Designing a minibinder against tubulin-specific chaperone A

The target is tubulin-specific chaperone A from leotiomyceta: MSRQVSAPFHSSSSRYAQSPTADAVMENLNELYATAKDEFEIAAEETEKKTVYAADDREAAADALKMLQEAFQKALKETSPEVSKEIQSRVGPRIRELENAVKAMEEMALED

The starting binder is: NERARIMALFNAYRRMYKRFKQQFERILAAYPGYISFRIKESKYRIEKIKELLKNEEEITEEELEKMKEFLEELEKELEELEKEQ

This is the structural model for those sequences.
Amino acid sequence: MSRQVSAPFHSSSSRYAQSPTADAVMENLNELYATAKDEFEIAAEETEKKTVYAADDREAAADALKMLQEAFQKALKETSPEVSKEIQSRVGPRIRELENAVKAMEEMALED
Amino acid sequence: NERARIMALFNAYRRMYKRFKQQFERILAAYPGYISFRIKESKYRIEKIKELLKNEEEITEEELEKMKEFLEELEKELEELEKEQ
Repeated sequence: MSRQVSAPFHSSSSRYAQSPTADAVMENLNELYATAKDEFEIAAEETEKKTVYAADDREAAADALKMLQEAFQKALKETSPEVSKEIQSRVGPRIRELENAVKAMEEMALED
Repeated sequence: NERARIMALFNAYRRMYKRFKQQFERILAAYPGYISFRIKESKYRIEKIKELLKNEEEITEEELEKMKEFLEELEKELEELEKEQ
């Protein structure tokens, strides 16, 4: 009679966290985007000028972009479908544009 | 190794300074009175780079010369900013 059935899996961890609003999530994503954009611009300048720093700065830009991409995917996973759709609409195009810019910069760096 | 660590730190500090400079160029365009803060932060960041130069034994002469050239550029830039204060 004293058998207790509990579902640790069921204990409430996600139900008490409020779903973040799109605005709250976008604040973090906008900060990471600004950082990645700045790192890209530094790397693009060094790459164009063919300085000794260019390769290190391209790596830093790629790392900052990766952090942004990972945060974006995490935000889509942790928000409701409706909020996720709003986040994709508000920042997705900018992330894709930056991805293309970093790729183009890396391809330009392979030229003689 | 210690050389690789020192050069990684220098490159990180160099990128951080360039980002700081870009940020403040935007701020000063809107709020010129912030120049005293720009100068104070520049001095702090230059001192961080000077601390790396104390490890000159751990890096090559060429690497050391590049660090000194960058630092010299920053100090000249600081002098020009101080004239506008």

All structures and outcomes here are computed predictions, not measurements, and real binding may differ.

1. Binder F10, in helix 1, rests against target Y53. True or false: F to I at position 10 would boost predicted affinity? False; it falls sharply, and no reliable bound arrangement emerges. A smaller, branched side chain probably cannot replace the packing of one aromatic ring against another. The starting design remains the reference, the best so far.

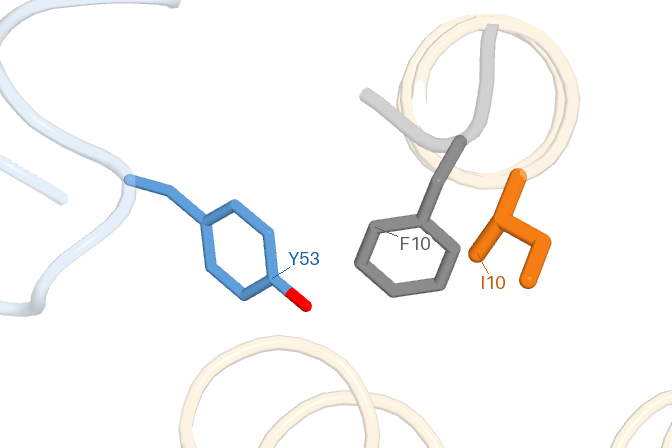
F to I at position 10 beside target Y53, with the old side chain gray, the new one orange and the target blue. Only one of the repeated predictions is pictured each time, with dashes for its possible hydrogen bonds; the text counts only contacts that most of the models share.

2. Binder K18 lies against target I42 and forms a salt bridge with E46. Is there any binding benefit from K to T at position 18? No predicted benefit, no harm, so the reference stays. Threonine still touches I42 and hydrogen-bonds to E46, which may be enough to stand in for lysine, although neighbouring contacts also shift.

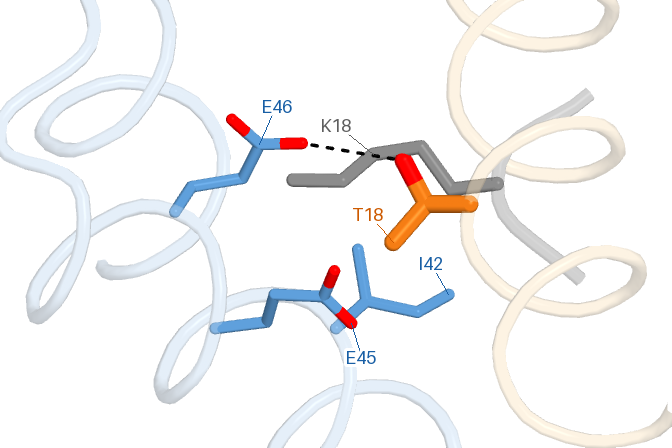
K to T at position 18, with target I42, E45 and E46.

3. Binder N11 hydrogen-bonds to target D56, R14 engages target Y53 and D57, and R19 meets target T35, E39 and I42. Would N to R at position 11, R to M at 14 and R to N at 19 favor binding over the reference? No; they strongly disfavor it in the prediction, leaving no convincing complex. Losing the salt bridges to D57 and E39 is a plausible cause.

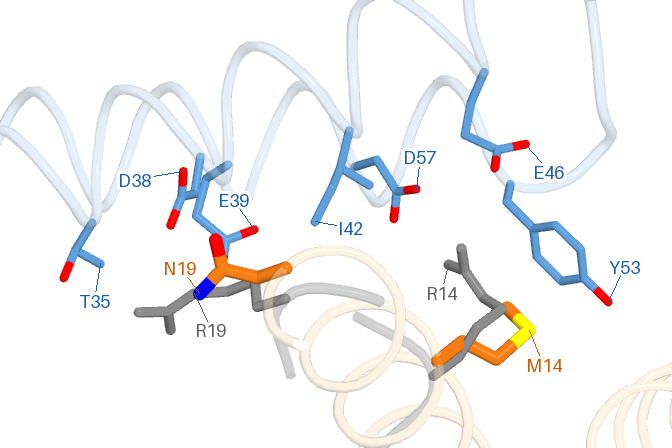
R to N at position 19 and R to M at 14, with target residues including E39, I42, Y53 and D57.

4. Binder E63, in helix 3, has no lasting contact with the target. With E to D at position 63, would the binder hold on more firmly? Yes, a firmer hold is predicted, and this candidate becomes the reference. The shorter acid makes no steady contact either, so any effect is presumably indirect. Binder R15 and Q22 now touch target I42, and Q22 hydrogen-bonds to target E45, while R19 leaves target T35.

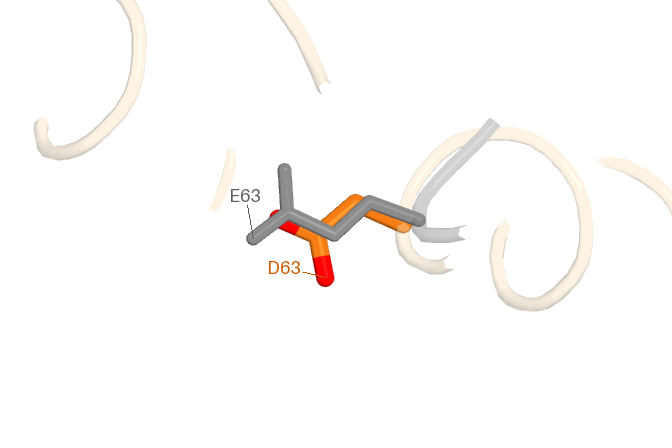
E to D at position 63, with no target residue close enough to draw.

5. Binder R45, in helix 2, also lacks a steady partner. Should R to Y at position 45 make binding worse? Yes, it is expected to be worse than the reference. Tyrosine finds no partner itself. Despite some new packing elsewhere, binder Q22 loses target I42 and E45, and binder Q23 loses a hydrogen bond to target D38. Those losses may matter, but their link to the mutation is unclear.

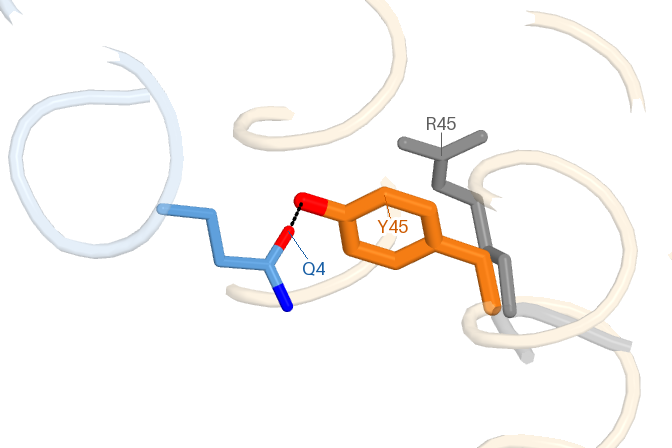
R to Y at position 45, with target Q4.

6. Binder R15 forms salt bridges with target E39 and D57, K18 does so with target E45 and E46, and F70 has a backbone hydrogen bond with target Y53. Which way does binding move with R to L at position 15, K to H at 18 and F to M at 70? Steeply downward in the model, which cannot place the binder with confidence. Removing positive charge opposite these acids is the likeliest reason.

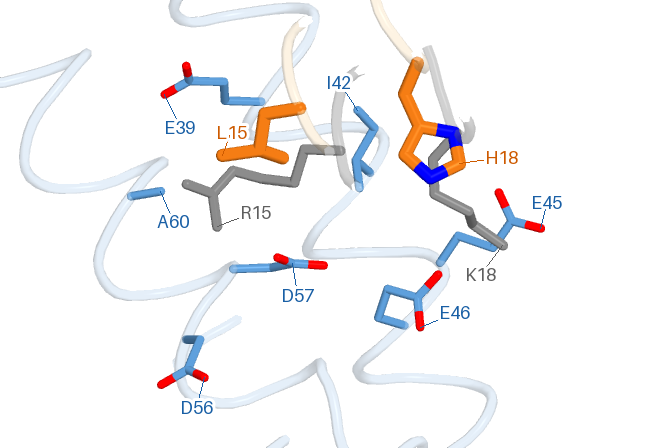
R to L at position 15 and K to H at 18, with target residues including E39, E45, E46 and D57.

7. Binder F10 leans on target Y53, N11 grazes target D56, and Q23 hydrogen-bonds to target D38. True or false: F to L at position 10, N to H at 11 and Q to Y at 23 would raise affinity? False; predicted affinity plunges, with no dependable complex. The lost ring is a suspect, given the first candidate, but the other mutations may contribute.

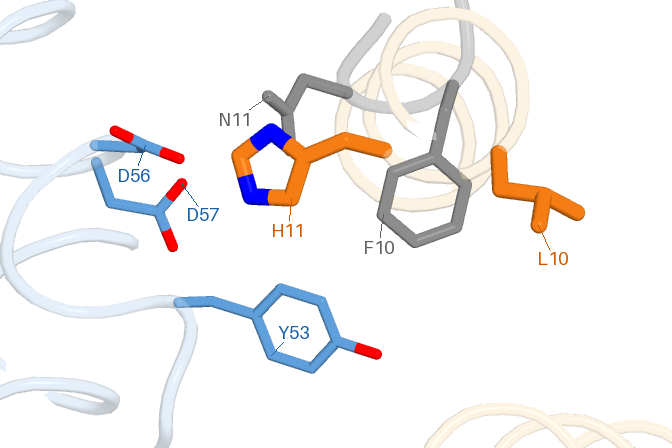
N to H at position 11 and F to L at 10, with target Y53, D56 and D57.

8. Binder Q22 contacts target I42 and E45, E69 brushes target V52 and Y53, and binder S42 and E58 have no steady contacts. Is anything gained from Q to L at position 22, S to T at 42, E to K at 58 and E to L at 69? Yes, a predicted benefit, making this the reference. L22 settles against target D38, binder R19 reaches target T35, and binder R26 forms salt bridges with target D38 and E41, though several other polar contacts disappear. Leucine may help seat this end of the helix, and shedding negative charge may suit the acidic site, but no mutation is tested alone.

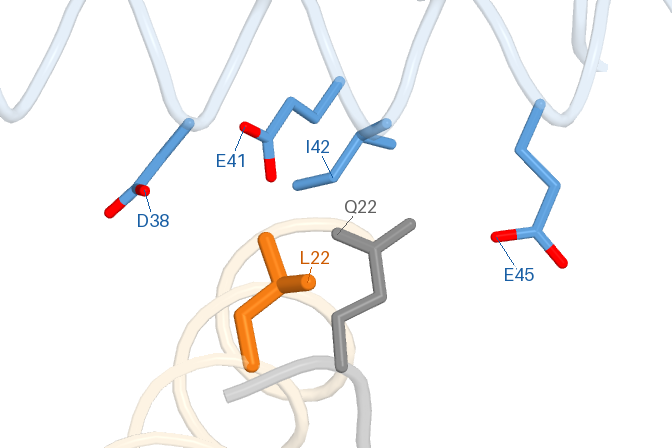
Q to L at position 22, with target D38, E41, I42 and E45.

9. Binder A30 sits in a loop without a regular target partner. True or false: A to G at position 30 would favor binding? False; modelled binding is essentially unaffected, and the reference stands. Glycine changes no contacts, suggesting that the methyl group matters little.

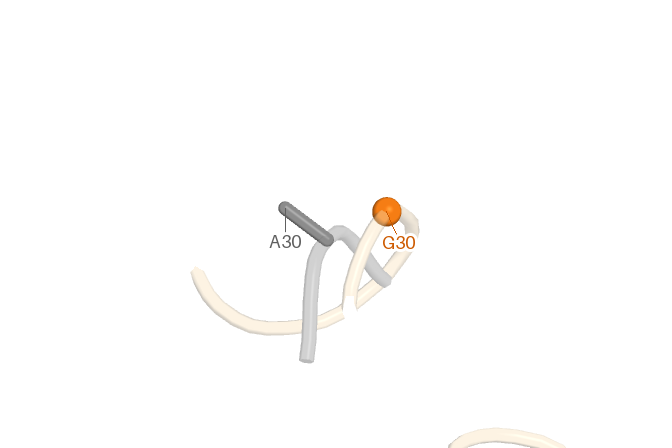
A to G at position 30, with no target residue near enough to show.

10. Binder R14, K18, R19 and R26 form salt bridges with target D57, E46, D38 and the D38/E41 pair, respectively. Would the hold be firmer with R to K at position 14, K to M at 18, R to Y at 19 and R to K at 26? No, it is predicted to be far weaker, with no credible placement. Positions 18 and 19 lose their charge, and lysine may not reproduce arginine's reach and hydrogen bonding.

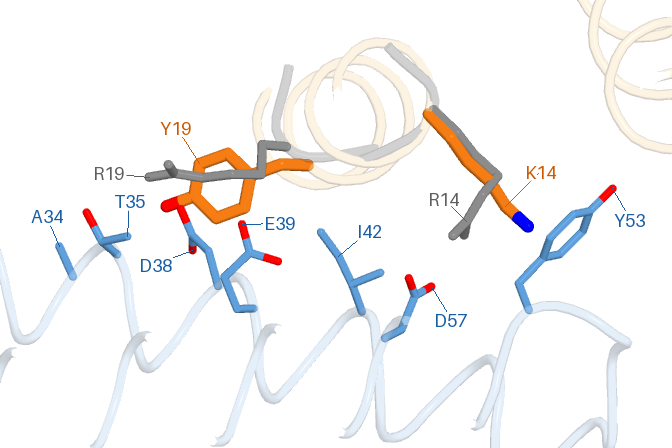
R to Y at position 19 and R to K at 14, with target residues including D38, I42, Y53 and D57.

11. Binder R14, R15 and K18 together pair with target E39, E46 and D57 and cover I42, Y53 and A60. Should R to V at position 14, R to L at 15 and K to E at 18 give a worse binder than the reference? Yes, far worse by prediction, and no trustworthy complex forms. The lost salt bridges probably hurt, and E18 may repel target E46.

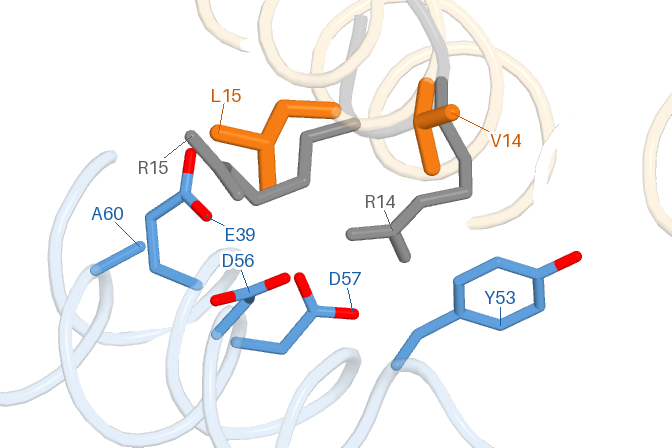
R to L at position 15 and R to V at 14, with target E39, Y53, D56, D57 and A60.

12. Binder L9 belongs to helix 1 but does not steadily touch the target. Where does binding go with L to E at position 9? Downward, in the prediction. Glutamate has no partner either; binder R19 loses target T35, while binder L69 gains packing against target V52. These shifts explain little, though an extra acid might disturb the binder's own packing or its attraction to the site.

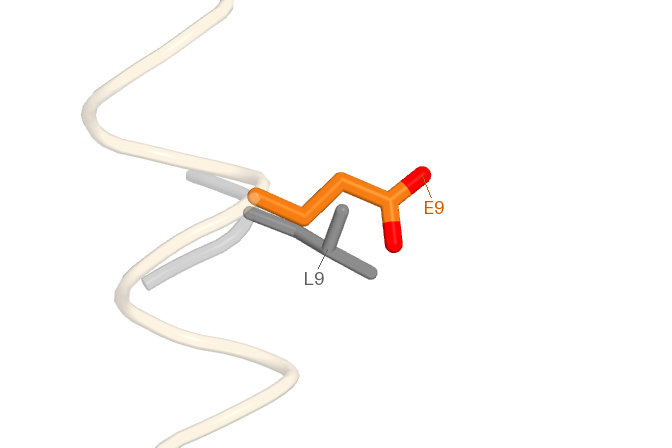
L to E at position 9, with no target residue within drawing range.

13. Binder N11 hydrogen-bonds to target D56, while binder M67 and K68 make no sustained contact. True or false: N to S at position 11, M to I at 67 and K to E at 68 would boost affinity? True, computed affinity rises, and this candidate becomes the reference. None of the new residues steadily touches the target, so the contacts do not explain the gain, but the bond to D56 appears dispensable.

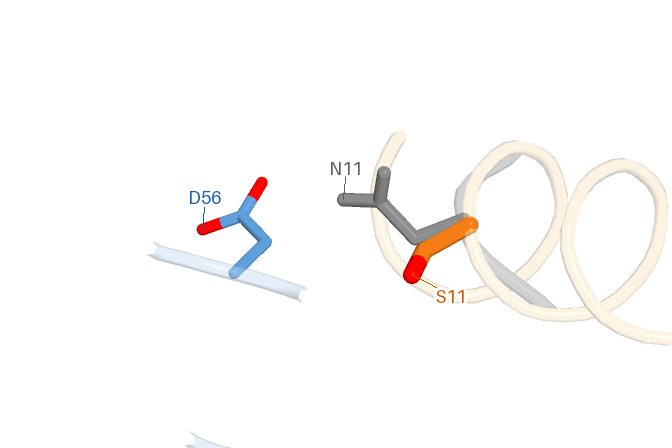
N to S at position 11, with target D56.

14. Binder R15 meets target E39, D57 and A60, L22 lies on target D38 and I42, and K66 contacts target V52 and Y53. Is there any benefit from R to K at position 15, L to R at 22 and K to R at 66? None; the combination is a predicted liability. R66 keeps the old contacts, and K15 retains E39 but trades D57 and A60 for I42. R22 pairs with target D38 and E41, while binder R26 loses D38, and binder K18 and R19 lose some packing. The new salt bridges apparently do not repay these losses.

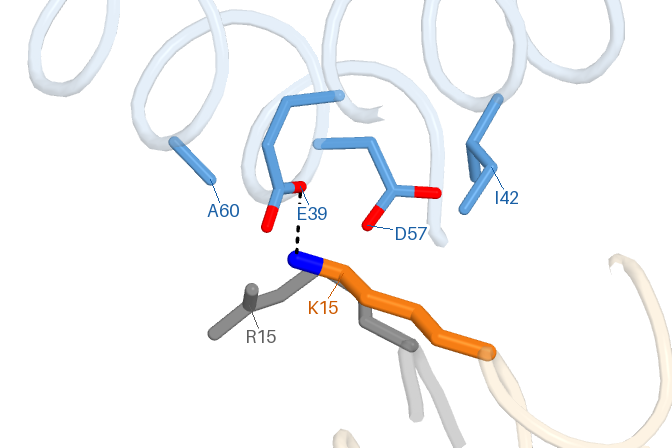
R to K at position 15, with target E39, I42, D57 and A60.

15. Binder F10 touches target Y53, K18 meets target I42 and E46, and R19 and L22 share target D38 and I42. Relative to the reference, would F to L at position 10, K to M at 18, R to K at 19 and L to R at 22 favor binding? No; modelled binding suffers badly. L10 misses Y53, M18 packs without a salt bridge, and K19 keeps only D38. R22 reaches target E41 and E45, but binder R26 loses its salt bridges. These losses seem to outweigh new contacts from helix 3.

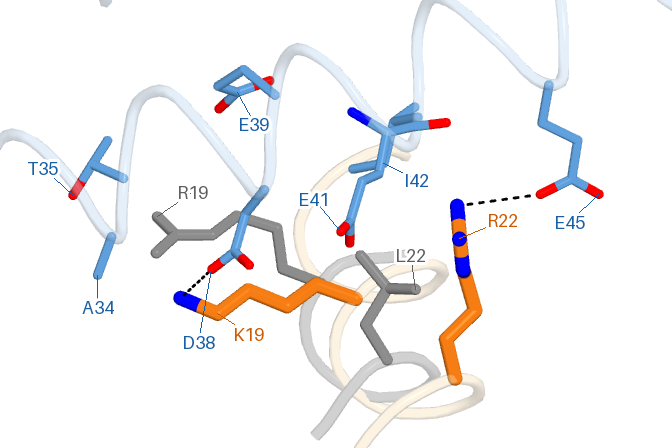
R to K at position 19 and L to R at 22, with target residues including D38, E41, I42 and E45.

16. Binder F10 and F70 contact target Y53, while R19 and L22 together cover target T35, D38 and I42. Would the binder grip more firmly with F to Q at position 10, R to M at 19, L to F at 22 and F to D at 70? No, much less firmly according to the model, which finds no convincing fit. Losing the ring beside Y53 and the charge beside D38 could both contribute.

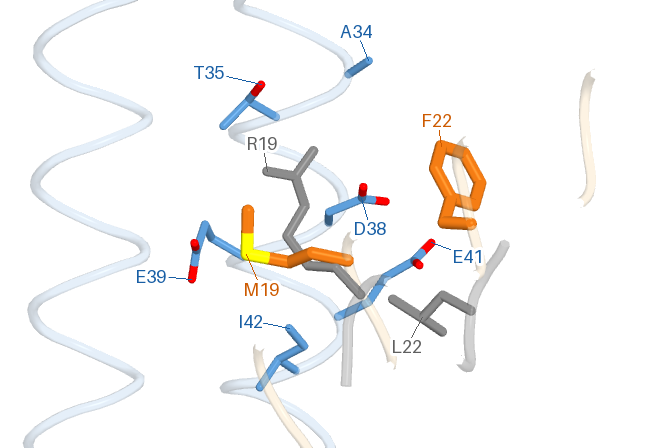
R to M at position 19 and L to F at 22, with target residues including T35, D38 and I42.

The best design is candidate 13, predicted to bind far better than the start. It carries S11, L22, T42, K58, D63, I67, E68 and L69: NERARIMALFSAYRRMYKRFKLQFERILAAYPGYISFRIKETKYRIEKIKELLKNEEKITEEDLEKIELFLEELEKELEELEKEQ

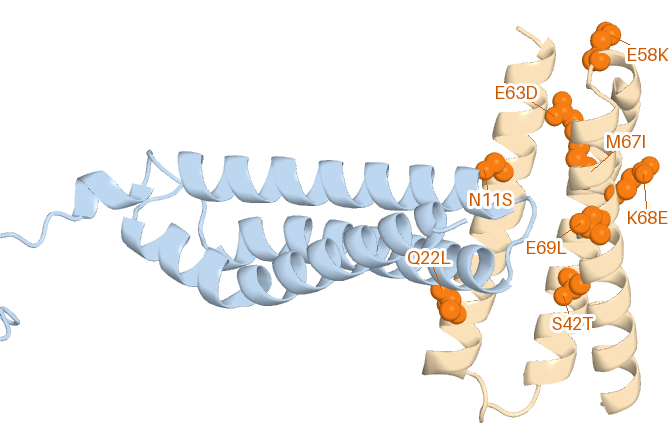
The final complex, with the target pale blue, the binder pale orange and side chains that differ from the start as orange spheres.

What, then, does this target want? The predictions favor a positively charged helix whose long side chains both pair with acids and pack against the surface. Binder R14 pairs with target D57, R15 with E39, K18 with E46, R19 with D38, and R26 with D38 and E41. Arginine looks preferable at 14, 15, 19 and 26, although these positions change only alongside others, whereas 18 tolerates a threonine that preserves packing and hydrogen bonding.

The predictions also favor phenylalanine at binder position 10 against target Y53, a residue that binder K66 and F70 engage through backbone hydrogen bonds. Leucine at 22 and a small serine at 11 belong to improved combinations. The changes to avoid, on this computed evidence, are removing the ring at 10, stripping several positive charges from helix 1, and possibly putting arginine at 22. Glutamate at 9 and tyrosine at 45 are disfavored too, even though neither steadily touches the target.